The target was a bacterial Fic family protein, possibly just one domain of it. Its binding site was a largely helical surface with flanking loops, where hydrophobic side chains lay among charged ones. The binder was a nanobody, numbered here sequentially along its chain rather than by an antibody scheme. Nothing was tested at the bench: all structures and effects on binding were computed.

Target: MLEQTEHILDKISITADEEETAFKYMKKLLSVMKYGVPYTASAIMQKLNLKSKETFRKHYMTPAIALGIVEMTVHDQPTSRNQRYVRK

Starting nanobody: QVQLQESGGGLVQAGGSLRLSCAASGTTISNYVMGWYRQAPGKQREWVAGIASAGLTMYADFVKGRFTISRDNAKNTVFLQMNSLKPEDTAVYYCNRMFPSRGGGPLPWGKGTQVTVSS

Co-folded model of the target and the binder:
């Protein structure tokens, strides 16, 4: 009971911290994207000063697409060299 | 059971104001990043605004300073103050957790509250 209660409180604390971090990343992403303008991944990464495509995709773009805040212009070919990202 | 209940919608003239409320029951939302969304007929649901547990806010570009999201964690409630309303703001408005994939999944969607702005 006590250990389970402490575990639940730890999960709540971690979750809140993770959501705050995700929110800050999303706010930063939107600060560099103008509404309706198509961007390459490289252009956004440069504006965010990011070197890792994994960090960009995992922490910024995948969440933004899942939330419907950003959309890919080429839906059927995620790795297309013509791929662009548009703020909805 | 977990429920989100949106309220405060109605019919208003362009330029008018409404204050929406989202009351949660069956769960505590104080640690969640909460968002408002809207869906017009025949369109996809779109994000409007978000508020972090610590109070930081973020808005879709079309808001252009007209709406203000806020929260009262003691009342387990999130608000959306909408000013300078335009006919294109006509939609059903919903609240939910913004980042459910970070833990626990999305909350069950409420029925929403209808906002209708006449010219």
């Amino acid at each position: 009971m006590l250990e389970q209660t402490e575990h639940i409180l730890d999960k709540i604390s971690i979750t809140a911290d993770e959501e705050e971090t995700a929110f800050k990343y999303m706010k930063k992403l939107l600060s560099v994207m103008k509404y309706g303008v198509p961007y390459t991944a490289s252009a956004i990464m440069q504006k965010l000063n990011l070197k890792s495509k994994e960090t960009f995709r995992k922490h910024y773009m995948t969440p933004a697409i899942a939330l419907g805040i950003v959309e890919m212009t080429v839906h059927d070919q995620p790795t297309s060299r013509n791929q662009r990202y548009v703020r909805k | 059971q977990v429920q989100l209940q949106e309220s405060g919608g109605g019919l208003v003239q362009a330029g008018g104001s409404l204050r929406l409320s989202c009351a949660a029951s069956g769960t505590t939302i104080s640690n969640y990043v909460m968002g408002w969304y809207r869906q017009a007929p025949g369109k996809q649901r779109e994000w409007v605004a978000g508020i972090a547990s610590a109070g930081l806010t973020m808005y879709a570009d079309f808001v252009k300073g007209r709406f203000t999201i806020s929260r009262d964690n003691a009342k387990n409630t999130v608000f959306l103050q909408m000013n300078s309303l335009k006919p294109e703001d006509t939609a059903v408005y919903y609240c939910n957790r913004m980042f459910p994939s970070r833990g626990g999944g999305p909350l069950p969607w409420g029925k929403g509250t209808q906002v209708t702005v006449s010219s």

At the start, all three of the binder's CDR loops met the helix carrying the target's Glu19, Phe23 and Lys27. Each mutant was made from the best design so far and compared with it.

The first change was Arg102→Tyr in CDR3, where arginine had only grazed the target's Glu18, Ala22, Lys58, His59 and Pro63. It produced tighter predicted binding and was kept. Tyrosine packed against the target's Glu18, Glu19 and Ala22, so a flat ring probably settled on this helix better than a flexible, charged chain.

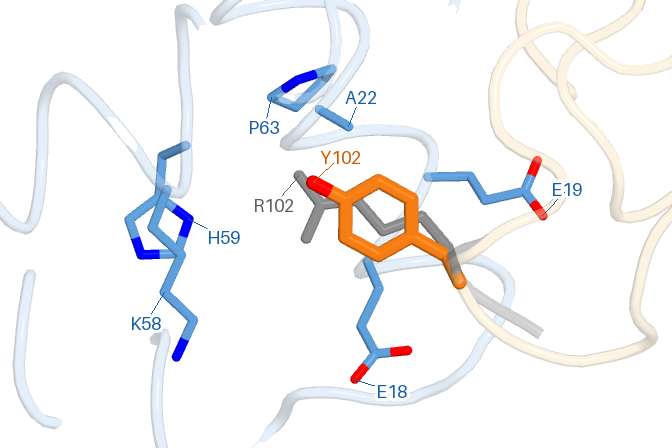
Arg102→Tyr near the target's Glu18, Glu19 and Ala22, with the old side chain gray, the new one orange and target residues blue. The close-ups each come from a single predicted structure, whose polar contacts are dashed; the text counts only contacts that most of the models share.

Phe99→Asn, also in CDR3, replaced a ring that lay against the target's Glu19, Ala22, Phe23, Met26 and Leu67. The mutant was predicted to be strongly affinity-reducing. No reliable pose emerged, perhaps because nothing else in this version of the loop made up for the lost hydrophobic packing.

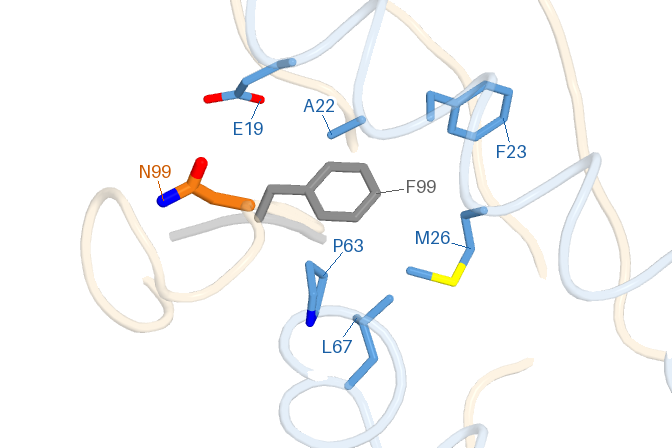
Phe99→Asn, overlaid on the earlier pose, with the target's Ala22, Phe23, Met26 and Leu67.

Gly103→Pro altered a CDR3 residue that had brushed the target's Thr15 and Glu19. In its presence, modelled binding appeared diminished. The pose shifted, and proline only skimmed the target's Ala16. The binder's Ser101 gained a hydrogen bond to Glu19, but its Met98 left Leu67 and its Tyr102 left Ala22. Proline restricts the backbone and may have bent this version of the loop away from useful packing.

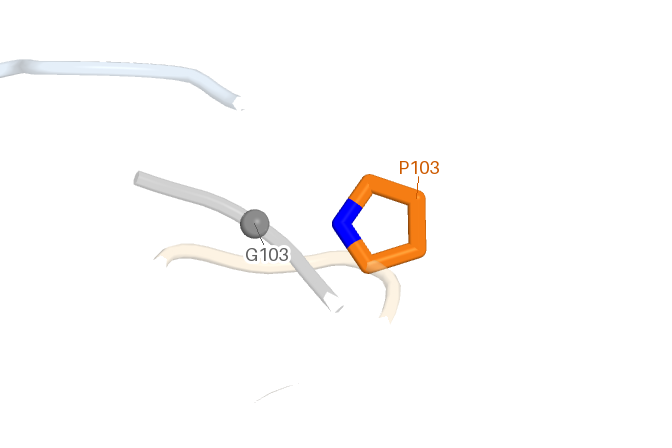
Gly103→Pro, with the old binder overlaid on the new pose.

Ala54→Thr and Leu56→Arg in CDR2 came together with Met98→Leu in CDR3. Alanine had lightly touched the target's Glu20, leucine had packed on Phe23 and Lys27, and methionine on Phe23 and Leu67. By prediction, this mutant bound worse than the best design so far. Thr54 hydrogen-bonded to the target's Glu20, and Arg56 formed a salt bridge with it, but the arginine also lost Lys27 and sat near the like charge of Lys24. Leu98 retained only Leu67. Repulsion and lost packing may have outweighed the new bonds, though no single change could be blamed.

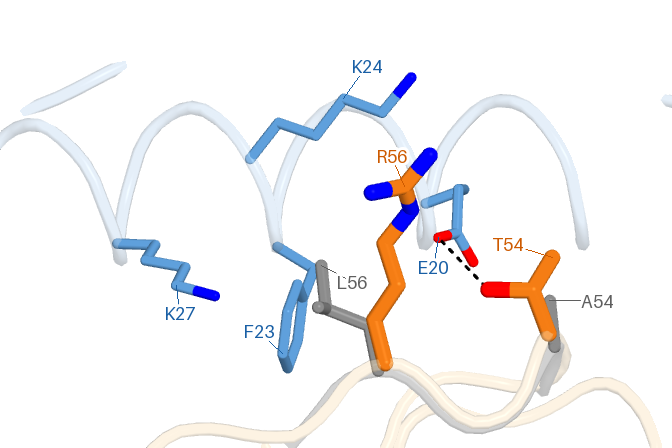
Leu56→Arg and Ala54→Thr beside the target's Glu20, Phe23, Lys24 and Lys27.

Leu56→Tyr exchanged the same leucine, resting on the target's Phe23 and Lys27, for an aromatic residue. The computed result was a regression. Tyrosine held Phe23 but not Lys27, and the neighboring binder residue Thr57 lost its backbone hydrogen bond to that lysine. The ring seemed to fit less well than a branched aliphatic chain.

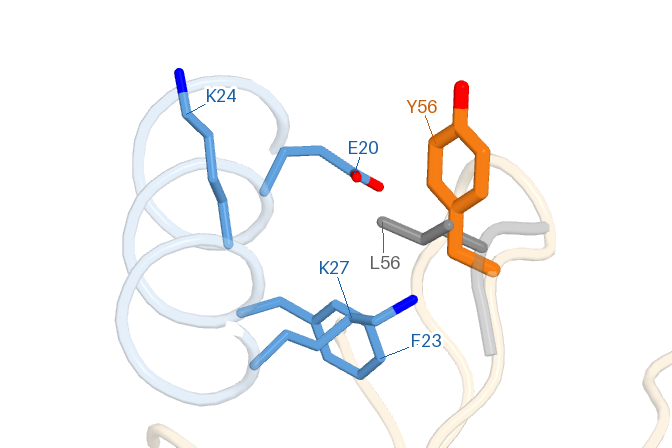
Leu56→Tyr with the target's Phe23, Lys24 and Lys27.

Val33→Lys changed a CDR1 residue that packed on the target's Glu19 and Phe23 and hydrogen-bonded to Glu19 through its backbone. It produced far looser predicted binding, and the model could not place the binder with confidence. Despite the acidic residues nearby, a long, charged chain probably did not suit this close contact with Phe23.

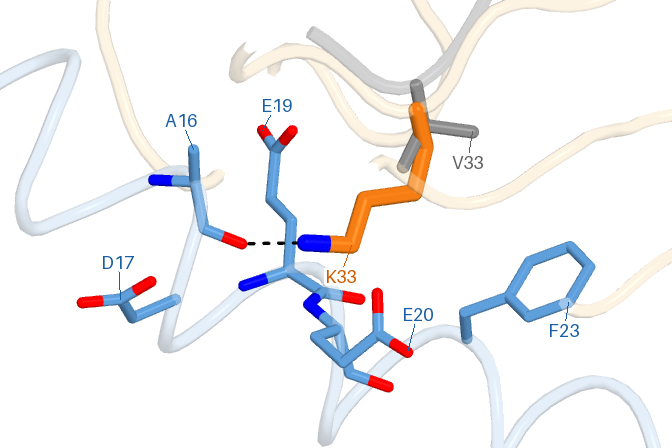
Val33→Lys near the target's Glu19, Glu20 and Phe23.

Met58→Phe in CDR2 replaced a side chain lying along the target's Phe23, Met26 and Lys27. The prediction classed it as severely affinity-reducing. There was no dependable pose to inspect, but a rigid ring may have been too bulky for a space that methionine could bend into.

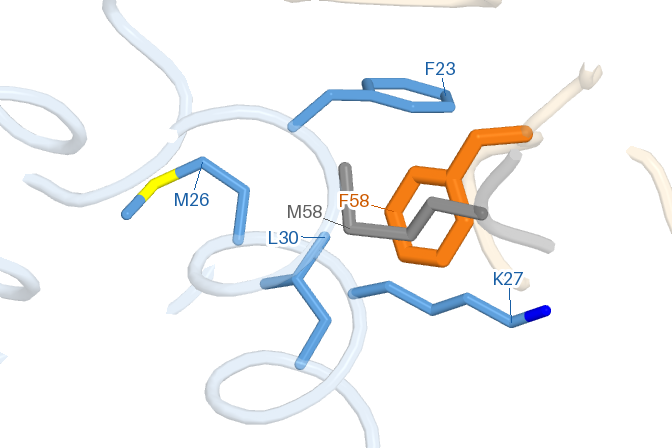
Met58→Phe beside the target's Phe23, Met26, Lys27 and Leu30.

Phe99→Leu put a smaller hydrophobic residue in place of the ring that contacted the target's Glu19, Ala22, Phe23, Met26 and Leu67. Predicted binding appeared greatly diminished. Leucine reached only Glu19 and Phe23, and the binder's Asn31 lost its packing on Ala16. With the loop arranged this way, leucine was probably too small to cover the patch.

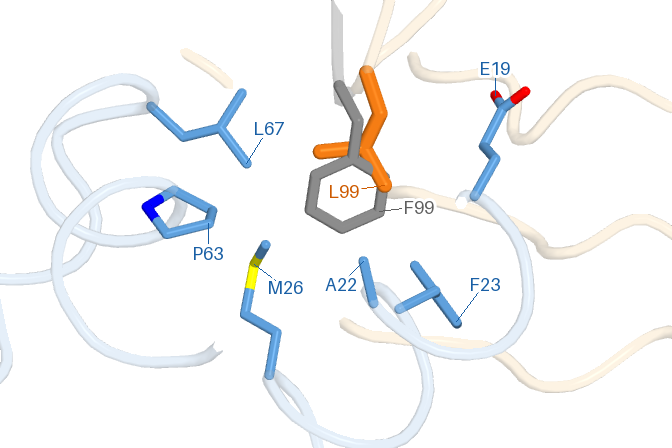
Phe99→Leu with the target's Glu19, Ala22, Phe23, Met26 and Leu67.

Arg97→Lys kept the positive charge of a CDR3 residue that formed a salt bridge with the target's Glu19. Relative to the best design so far, it was expected to bind much worse. No convincing pose was found. Charge alone seemed insufficient: arginine reaches farther, and its flat guanidinium group can engage both oxygens of a carboxylate.

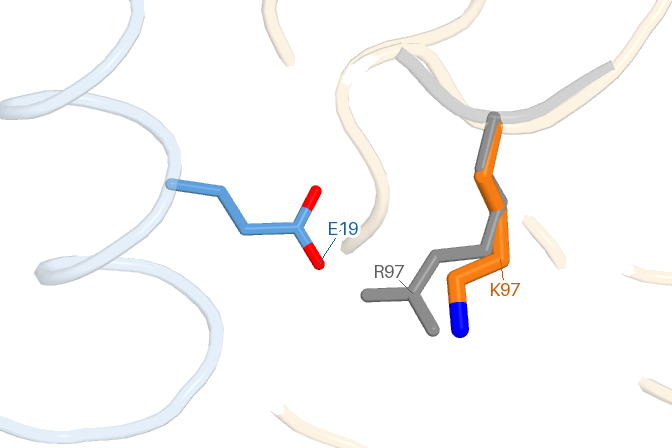
Arg97→Lys, overlaid on the earlier pose, with the target's Glu19.

Leu56→Phe again changed the leucine that lay against the target's Phe23 and Lys27. The model returned a large regression. Like tyrosine, phenylalanine kept Phe23 while losing both the packing on Lys27 and the backbone bond from the binder's Thr57. This pointed to the ring rather than the hydroxyl as the problem, although the contacts did not explain why phenylalanine fared worse.

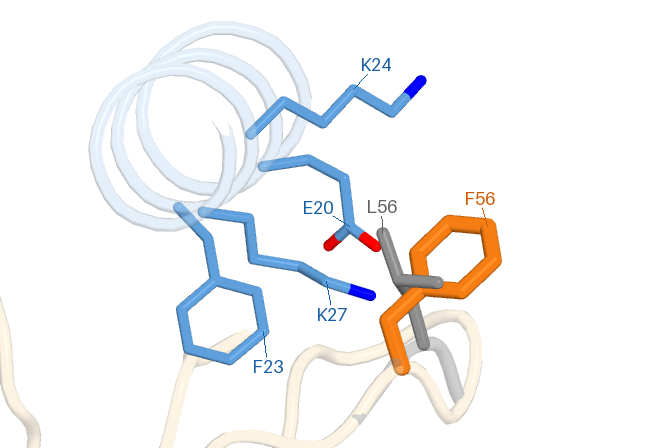
Leu56→Phe with the target's Phe23, Lys24 and Lys27.

Val33→Thr swapped a methyl for a hydroxyl on the residue touching the target's Glu19 and Phe23. It produced much looser binding in the model. Threonine kept valine's contacts and added a hydrogen bond to Glu19, while the binder's Asn31 came away from Ala16. These contacts hardly accounted for so large a loss; burying a polar group may have cost more than the new bond repaid.

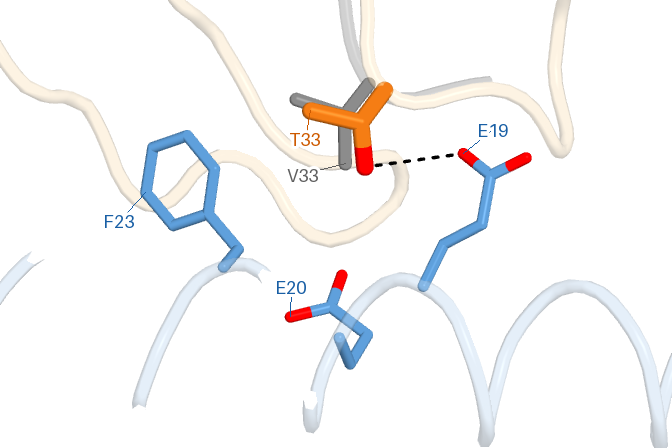
Val33→Thr beside the target's Glu19, Glu20 and Phe23.

Val33→Trp placed a large hydrophobic residue at that same contact with the target's Glu19 and Phe23. The mutant was computed to be strongly affinity-reducing and had no trustworthy pose. Together with lysine and threonine, this suggested that the position needed to be both small and nonpolar.

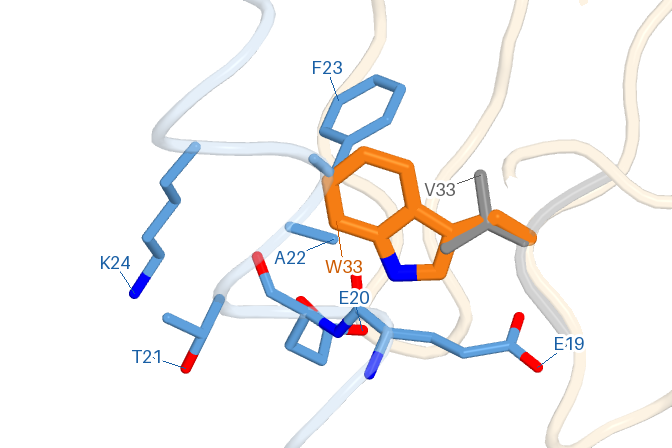
Val33→Trp, overlaid on the earlier pose, with the target's Glu19, Glu20 and Phe23.

Ser53→Asn in CDR2 was combined with Phe99→Asn and Gly103→Pro. Serine had hydrogen-bonded to the target's Glu20, phenylalanine had covered the patch around Phe23 and Leu67, and glycine had grazed Thr15 and Glu19. With these changes, predicted binding appeared enhanced, and all three were carried forward. Asn53 made only slight contact with Glu20. Asn99 now hydrogen-bonded to the target's Glu19 and the backbone of Ile14, while Pro103 packed on Ala66 and the binder's Tyr102 left Ala22. Both CDR3 changes had been unfavorable alone, so the loop apparently found a different arrangement in which a polar residue 99 had partners. The gain could be credited only to the combination.

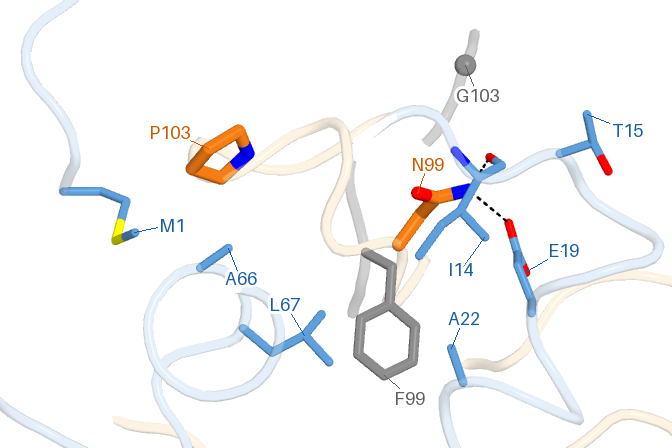
Phe99→Asn and Gly103→Pro with the target's Ile14, Glu19, Ala66 and Leu67.

Pro100→Tyr changed a CDR3 residue that now nestled among the target's Ile12, Ile14, Pro63 and Leu67. This mutant was predicted to bind far worse than the best design so far. Its pose could not be established. Proline probably both shaped the loop and fitted this hydrophobic patch, roles that a large aromatic residue could not take over.

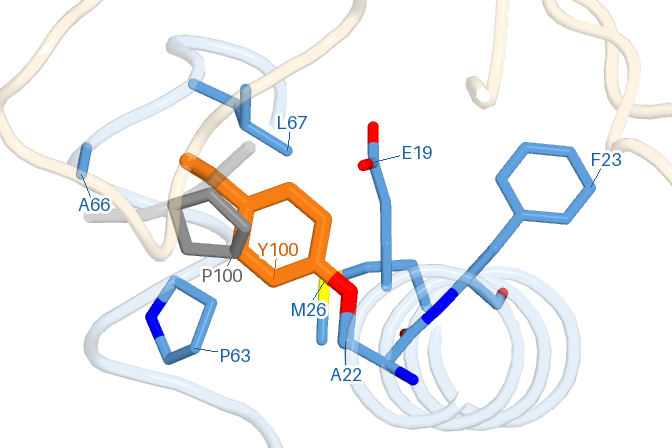
Pro100→Tyr near the target's Phe23, Pro63, Ala66 and Leu67.

Met58→Ala shortened a side chain that at this stage touched the target's Phe23, Met26, Lys27 and Leu30. Modelled binding showed essentially no change, and methionine was retained. Alanine still met Phe23 and Lys27, while the binder's framework residue Trp47 picked up Met26 and its Ala54 gained a backbone hydrogen bond to Glu20. Such compensation may explain why the position tolerated a smaller residue but not phenylalanine.

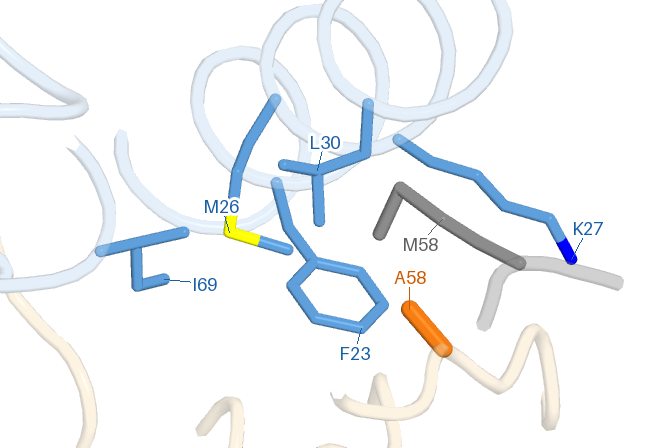
Met58→Ala with the target's Phe23, Met26, Lys27 and Leu30.

Pro106→Ala altered a CDR3 residue with no lasting contact with the target. It produced tighter predicted binding and was kept. Alanine made no steady contact either, so the interface offered no explanation. Freeing the backbone may have helped the loop adopt its bound shape.

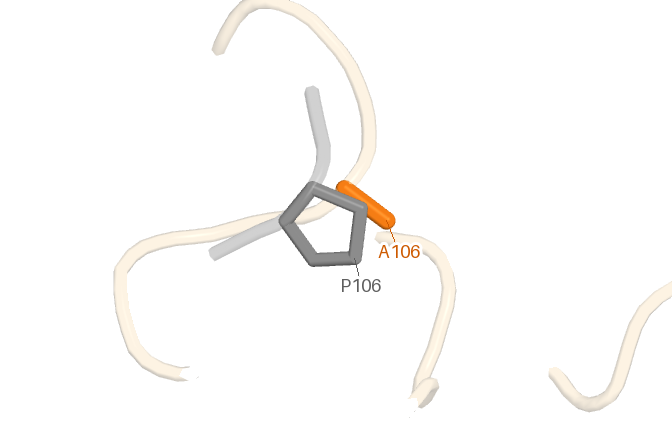
Pro106→Ala in the binder, with no target residue near enough to draw.

Met58→Leu, Tyr59→Asp and Pro100→Ile were made together. Methionine had packed on the target's Phe23, Met26, Lys27 and Leu30, tyrosine had skimmed Arg87, and proline had sat among Ile12, Ile14, Pro63 and Leu67. The prediction classed this mutant as sharply affinity-reducing. The pose moved: Leu58 lost Lys27, Asp59 found no steady partner, and Ile100 lay against Ala22, Phe23, Met26 and Leu67. The binder's Val33 and Asn99 both lost their hydrogen bonds to Glu19. That disruption was a plausible cause, but it could not be assigned to one change.

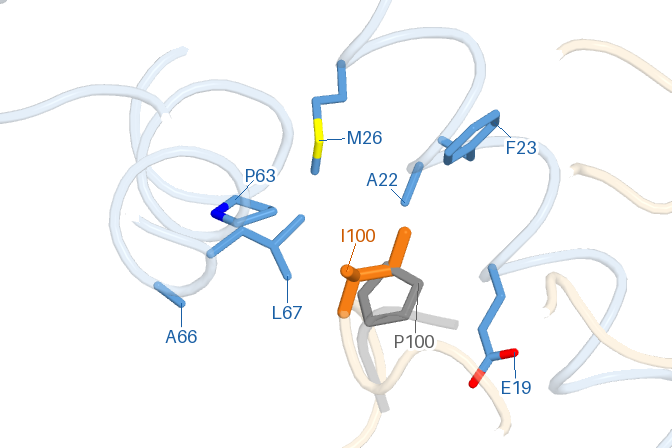
Pro100→Ile with the target's Ala22, Phe23, Met26 and Leu67.

The best design overall carried Ser53→Asn, Phe99→Asn, Arg102→Tyr, Gly103→Pro and Pro106→Ala. It was predicted to bind far better than the starting nanobody, with a confidently modelled interface.

Final nanobody: QVQLQESGGGLVQAGGSLRLSCAASGTTISNYVMGWYRQAPGKQREWVAGIANAGLTMYADFVKGRFTISRDNAKNTVFLQMNSLKPEDTAVYYCNRMNPSYPGGALPWGKGTQVTVSS

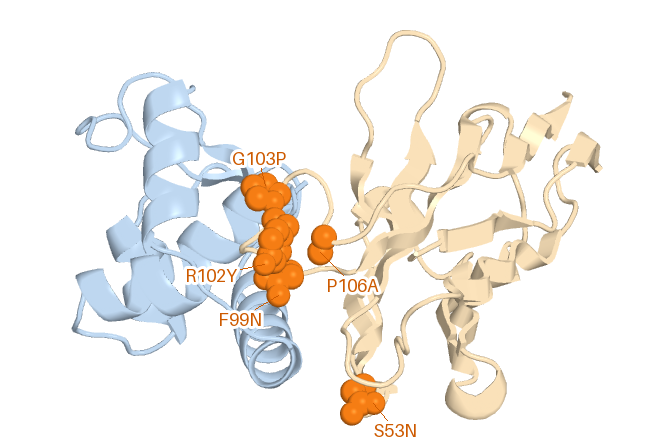
The whole final complex, with the target pale blue, the binder pale orange and side chains that differ from the start as orange spheres.

The predictions favored a binder anchored on the target's Glu19 and Phe23. Glu19 was best served by arginine at binder position 97 and a backbone bond from a small, nonpolar Val33. Phe23 was surrounded by that valine and the binder's Ala52, Leu56, Met58 and Met98, with Leu56 and the Thr57 backbone also holding the target's Lys27. Position 58 tolerated methionine or alanine.

In CDR3, the preferred residue depended on its neighbors. Position 99 favored phenylalanine in the original loop, but asparagine served when Asn53 and Pro103 accompanied it. In that arrangement, the binder's Pro100 packed among the target's Ile12, Ile14, Pro63 and Leu67, Ser101 bonded to the backbone of Ile12 and Ile14, and Pro103 rested on Ala66. Alanine was preferred to proline at 106, and tyrosine had helped at 102, though it was not a main contact in the final design. The predictions argued against aromatic rings at binder positions 33, 56, 58 and 100, polar or charged side chains at 33, and lysine as a stand-in for Arg97.